Student: What surface of the target does this binder cover?

Tutor: The target is a DUF2750 domain-containing protein from Rickettsiella, and the binder, a nanobody, covers a patch of strands, helices and loops that mixes aromatic and charged side chains. Every structure and effect on binding here is a model's prediction, presumably a fair guess, but not a measurement.

Student: I have both sequences, numbered sequentially along each chain, without an antibody scheme.

Target: MIVKCNKIISPVTKEDLGDKSLWLVKGNKYVILALDWSSKDGIEAYIQTEHYKEPRFISLNGFEFISQMIPSSWAIKIQELGDEKIITMLPASWSHDGFFEDVENQELKAIELFNKEVEQIYREESII

Starting binder: QVQLVESGGGLVQAGDSLRVSCAGSGFDLSSYTIGWFRQAPGKEREFVASIRNTLFIFYADSVRGRFTISRDNAESMMYLQMNSLKPEDTAVYYCAAAGKSPVPAKPAEEVAYWGQGTQVTVSS

Computed backbone of the complex, before any changes:
Amino acid sequence: MIVKCNKIISPVTKEDLGDKSLWLVKGNKYVILALDWSSKDGIEAYIQTEHYKEPRFISLNGFEFISQMIPSSWAIKIQELGDEKIITMLPASWSHDGFFEDVENQELKAIELFNKEVEQIYREESII
Amino acid sequence: QVQLVESGGGLVQAGDSLRVSCAGSGFDLSSYTIGWFRQAPGKEREFVASIRNTLFIFYADSVRGRFTISRDNAESMMYLQMNSLKPEDTAVYYCAAAGKSPVPAKPAEEVAYWGQGTQVTVSS
Repeated sequence: MIVKCNKIISPVTKEDLGDKSLWLVKGNKYVILALDWSSKDGIEAYIQTEHYKEPRFISLNGFEFISQMIPSSWAIKIQELGDEKIITMLPASWSHDGFFEDVENQELKAIELFNKEVEQIYREESII
Repeated sequence: QVQLVESGGGLVQAGDSLRVSCAGSGFDLSSYTIGWFRQAPGKEREFVASIRNTLFIFYADSVRGRFTISRDNAESMMYLQMNSLKPEDTAVYYCAAAGKSPVPAKPAEEVAYWGQGTQVTVSS
């Protein structure tokens, strides 16, 4: 899945932030590595943003889809946080509790699994 | 307007447990990565823990295995369970909300809203 940033919209205030973002550039395309849906916030995408290799969750407000191809490695994880339901679509190898903490802490097996799935998703979109 | 109010701080002995809480108002908690920072006298404010959901929970190395962060979006509450407390854990503990900045919300510059802080003092 690929999205294009047409506007940078605050997920909280709903205002157009213009070009005032450390993370996004209007007109740029981003590859979706994971997709989050919540009953309260709608759709958010886990993408590698500007200036950082570590991905972030970004609201898709102000984005358009360029590719809607589902990565072949994705599985679904369903969570409840209080009265909120969350559906996350992400590589199955990432769906274990503690995985993203292990990546942040530079655990070698976690980094290898992370990079493997990122590379696979980019290949499926013909980026690499 | 977003308000974050910490409670549950106090004076405890080394090895004790303490639970601090953060009550949120004026915002939808699910719209934020929520976390704890702490500041000891004469030191910079440092990251302690953050939570977005069960996949995205992070801890500073100094507290891993001793502290547990959790959240209750329905009650607009966040909790930090602190076990095996050490004198080095003495600080003002701040609840923090970082917009949709991902994971982790470690840099203090990415925090959109701060609580007023609650004092935790661990005596030897």

In CDR2, binder Arg52 forms salt bridges with target Asp36 and Glu44 and rests against target Phe57. What does R52N do?

Tutor: It is predicted to impair binding severely, and no reliable pose emerges. Asparagine is probably too short, and lacks the charge, to bridge the two acids.

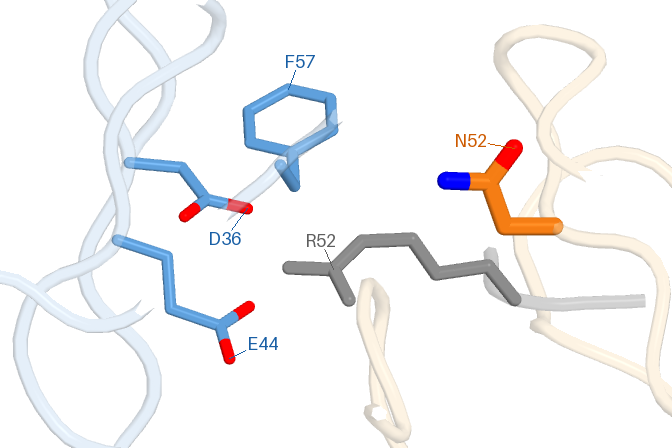
R52N beside target Asp36, Glu44 and Phe57, with the old side chain gray, the new one orange and target residues blue. Only one of the repeated predictions is pictured each time, with dashes for its possible hydrogen bonds; the text counts only contacts that most of the models share.

Student: And R52G, which removes that same bridging side chain altogether?

Tutor: That is expected to reduce affinity, again without a trustworthy pose. Glycine offers the acids no counter-charge, a likely cause. The starting design remains the incumbent.

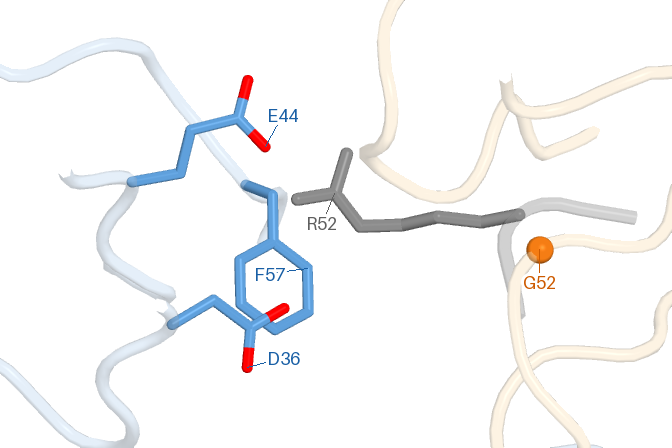
R52G with target Asp36, Glu44 and Phe57.

Student: In CDR3, binder Pro102 lies against target Arg56. How does P102N fare?

Tutor: It is predicted to improve binding, so this candidate becomes the incumbent. Asn102 only grazes Arg56, and the contacts don't explain the gain; perhaps the loop settles better without proline there.

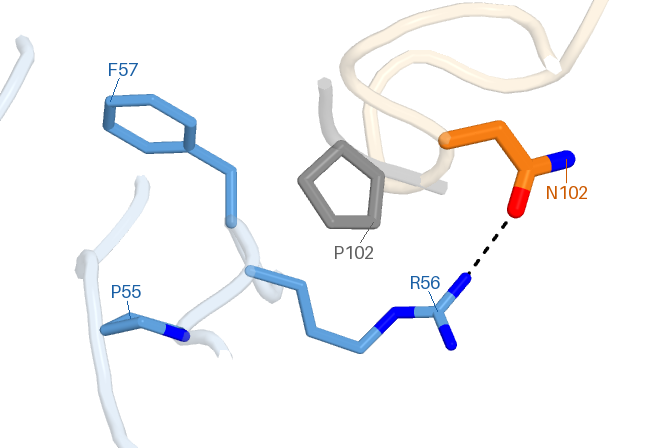
P102N near target Pro55, Arg56 and Phe57.

Student: Leu55 of CDR2 nestles among target Lys77, Thr88, Leu90 and Ser95. What about L55Y?

Tutor: The change is expected to reduce affinity sharply, and the binder's placement becomes uncertain. A pocket that suits leucine may have no room for a ring and its hydroxyl.

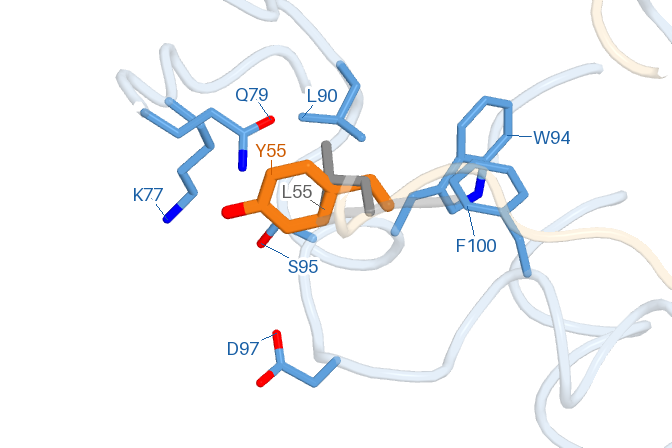
L55Y among target Lys77, Gln79, Leu90, Trp94, Ser95 and Phe100.

Student: Next door, binder Phe56 touches target Tyr46, Phe57 and Phe100. What follows from F56A?

Tutor: It is predicted to impair binding greatly, leaving no dependable pose. Alanine presumably cannot fill the space between those aromatic rings.

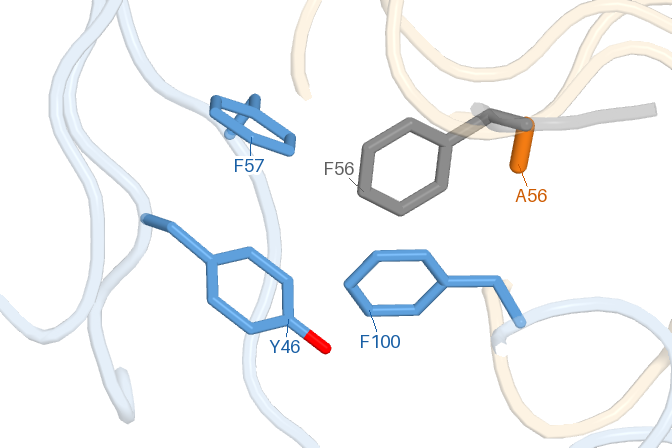
F56A with target Tyr46, Phe57 and Phe100.

Student: Ser30 in CDR1 just brushes target Lys40, Asp41 and Glu84. Does S30R matter?

Tutor: Predicted affinity is about unchanged, and the incumbent stays. Arg30 leans on Lys40 and Glu84, but repulsion from the lysine may cancel the benefit of that extra contact.

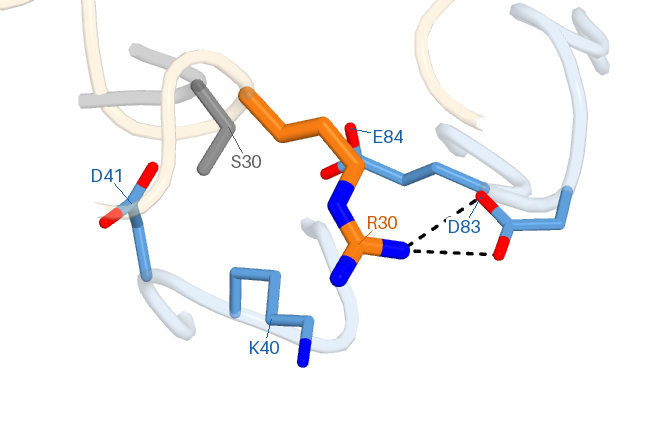
S30R near target Lys40, Asp41, Asp83 and Glu84.

Student: R52G/Y59M changes binder Arg52, the partner of target Asp36 and Glu44, and CDR2's Tyr59, whose backbone hydrogen-bonds to target Glu101. What happens?

Tutor: Together they are expected to reduce affinity heavily, with no convincing pose. R52G was already unfavorable alone, so the missing salt bridges probably contribute. The share of Y59M is unknown.

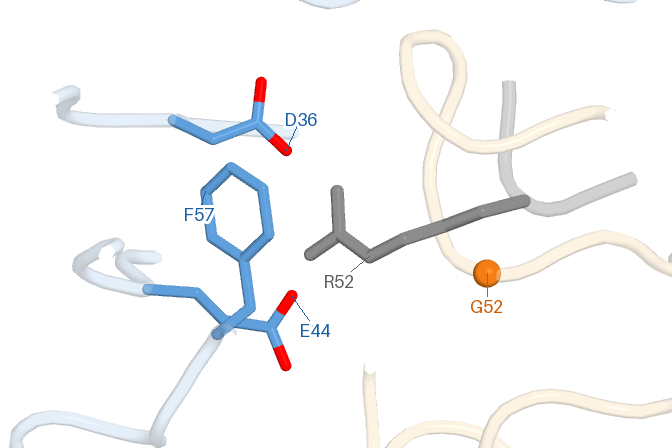
R52G, one change of the pair, with target Asp36, Glu44 and Phe57.

Student: Neither Ile34 in CDR1 nor Val103 in CDR3 touches the target consistently. What does I34V/V103P do?

Tutor: This candidate is predicted to improve binding greatly and takes over as incumbent. Val34 still makes no stable contact, but Pro103 sits against target Phe57, and binder Ser101 gains a backbone-to-backbone hydrogen bond with that residue. Binder Leu55 also reaches target Gln79, while binder Lys100 stops packing against target Glu44. Proline may hold CDR3 in a shape that fits Phe57, though neither change is isolated.

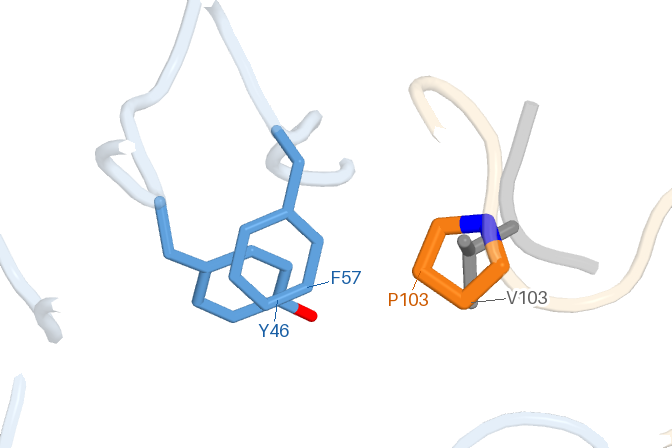
V103P with target Tyr46 and Phe57.

Student: Thr54 in CDR2 hydrogen-bonds to target Gln79 through backbone and side chain, and Lys100 in CDR3 pairs with target Asp41. How about T54L/K100F?

Tutor: The pair is expected to reduce affinity. Leu54 keeps the backbone bond and meets target Leu81, while the binder's new Phe100 lies on target Pro11 and Trp23. These and other new contacts apparently don't repay the lost hydroxyl bond, the lost salt bridge and the release of target Phe57 by binder Ser101 and Pro103. Either change could be responsible.

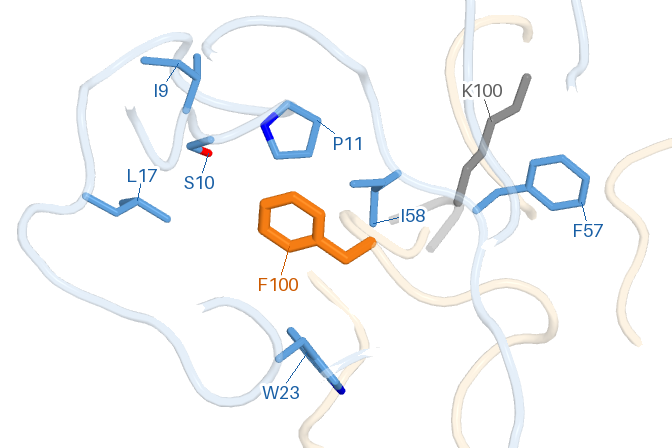
K100F near target Pro11, Trp23 and Phe57, with the old binder laid onto the new pose.

Student: Asp28 in CDR1 forms a salt bridge with target Lys40, and Phe58 in CDR2 covers target Phe100, Glu101 and Glu104. What is the forecast for D28Y/F58P?

Tutor: It is predicted to impair binding badly, and no pose is credible. One change removes a charge pair, while the other removes a broad ring and may distort the backbone. Their effects can't be separated.

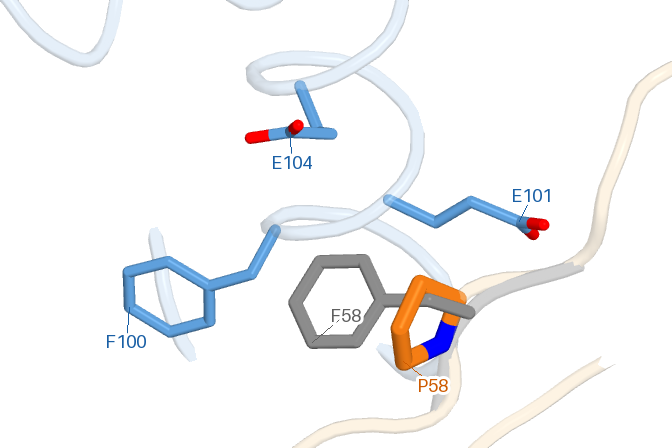
F58P with target Phe100, Glu101 and Glu104, the variant laid onto the earlier design's pose.

Student: Binder Ser101 has that backbone bond to target Phe57. Where does S101I lead?

Tutor: It is expected to reduce affinity. Ile101 touches target Trp23, and its backbone bonds to target Arg56 instead. Binder Pro103 also moves from Phe57 to Arg56, and binder Pro104 leaves target Glu104, suggesting that the branched side chain displaces the loop.

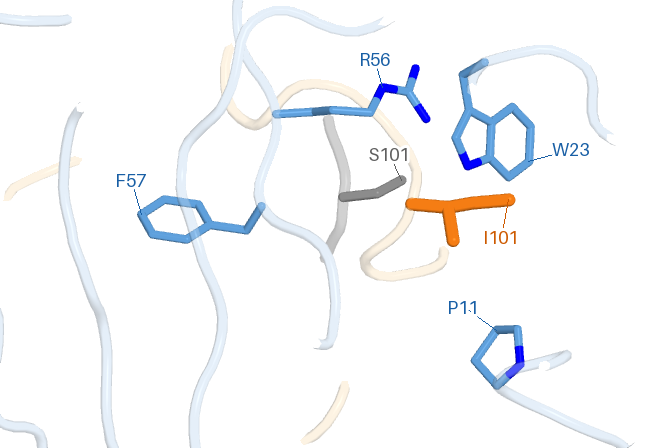
S101I among target Pro11, Trp23, Arg56 and Phe57.

Student: In the incumbent, binder Asn102 rests on target Arg56. What does the extra methylene of N102Q do?

Tutor: The change is predicted to impair binding. Gln102 hydrogen-bonds to Arg56 and reaches target Trp23, but binder Pro103 loses target Phe57 and binder Pro104 loses target Glu104. The longer side chain seems to win its contacts at its neighbors' expense.

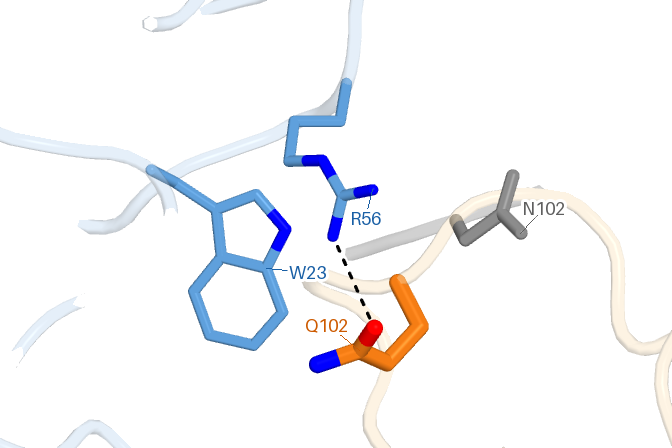
N102Q with target Trp23 and Arg56.

Student: Ser31 in CDR1 hydrogen-bonds to target Asp41, and binder Arg52 still engages target Asp36, Glu44 and Phe57. What about S31H/R52L?

Tutor: That candidate is expected to reduce affinity steeply. His31 keeps the Asp41 bond and adds contact with target Lys40. Leu52 still touches Phe57, but both salt bridges vanish, as does the hold of binder Ser101 and Pro103 on Phe57. Given the earlier replacements at 52, the lost charge is the likelier cause, though S31H isn't cleared.

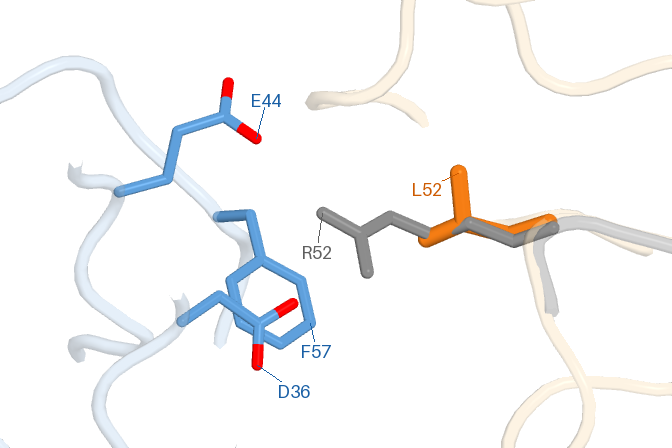
R52L with target Asp36, Glu44 and Phe57.

Student: R52V/F56L alters that same arginine along with binder Phe56, now lying against target Phe57 and Phe100. How does it compare?

Tutor: It is predicted to impair binding drastically and yields no reliable pose. Valine cannot pair with the acids and leucine has no ring, so either could contribute.

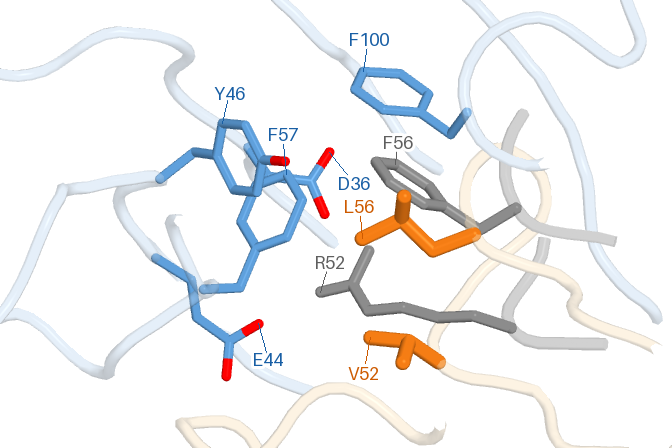
R52V/F56L with target Asp36, Glu44, Tyr46, Phe57 and Phe100.

Student: And F56L alone, at the same contact with target Phe57 and Phe100?

Tutor: Even alone, it is expected to reduce affinity sharply, and the pose is again uncertain. Together with the alanine result, this suggests the site needs the size and flat face of a ring as well as hydrophobicity.

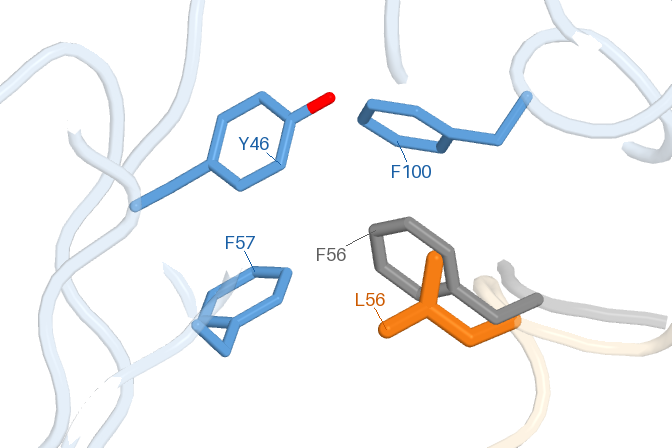
F56L with target Tyr46, Phe57 and Phe100.

Student: Pro104 in CDR3 sits against target Glu104. What does P104I bring?

Tutor: It is expected to enhance affinity and becomes the incumbent. Ile104 keeps the Glu104 contact. In CDR2, Leu55 gains a backbone bond to target Gln79 and touches target Phe100, while Phe56 regains target Tyr46. The binder may seat slightly differently, but some of these contacts also appear in poorer candidates, so they are at best a partial explanation.

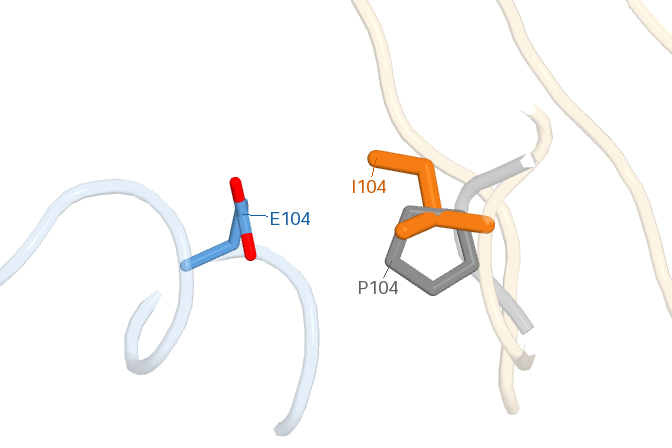
P104I against target Glu104.

Student: Which design comes out best overall?

Tutor: The one carrying I34V/P102N/V103P/P104I. It is predicted to improve binding greatly over the start, and its interface is modelled with confidence.

Its sequence is: QVQLVESGGGLVQAGDSLRVSCAGSGFDLSSYTVGWFRQAPGKEREFVASIRNTLFIFYADSVRGRFTISRDNAESMMYLQMNSLKPEDTAVYYCAAAGKSNPIAKPAEEVAYWGQGTQVTVSS

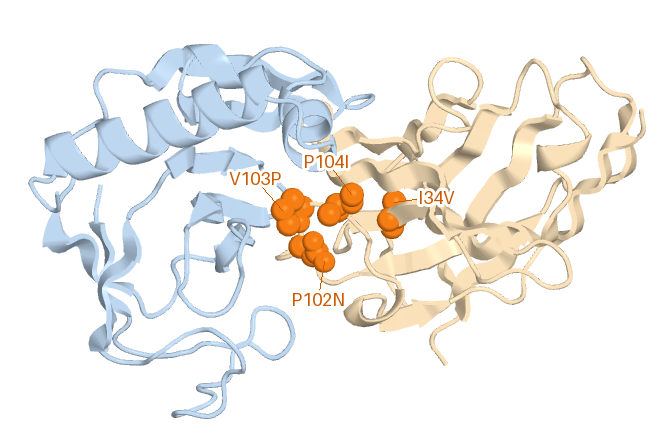
The whole final complex, target pale blue and binder pale orange, with side chains that differ from the start as orange spheres.

Student: So what does this target want from a binder?

Tutor: The predictions favor a conserved CDR2 core: Arg52 to bridge target Asp36 and Glu44, a compact Leu55 near target Lys77 and Thr88, and an aromatic Phe56 among target Tyr46, Phe57 and Phe100. In CDR3 they favor a small Ser101, a short polar Asn102, Pro103 (seen only with Val34) and an aliphatic Ile104, a run that lies along target Arg56 and Phe57 and reaches Glu104. Binder Asp28, Thr54, Phe58 and Lys100 look worth keeping, though each is changed only as part of a pair.

They disfavor an uncharged residue at 52, tyrosine at 55, losing the ring at 56, and bulkier side chains at 101 or 102 that gain local contacts while loosening CDR3 from target Phe57.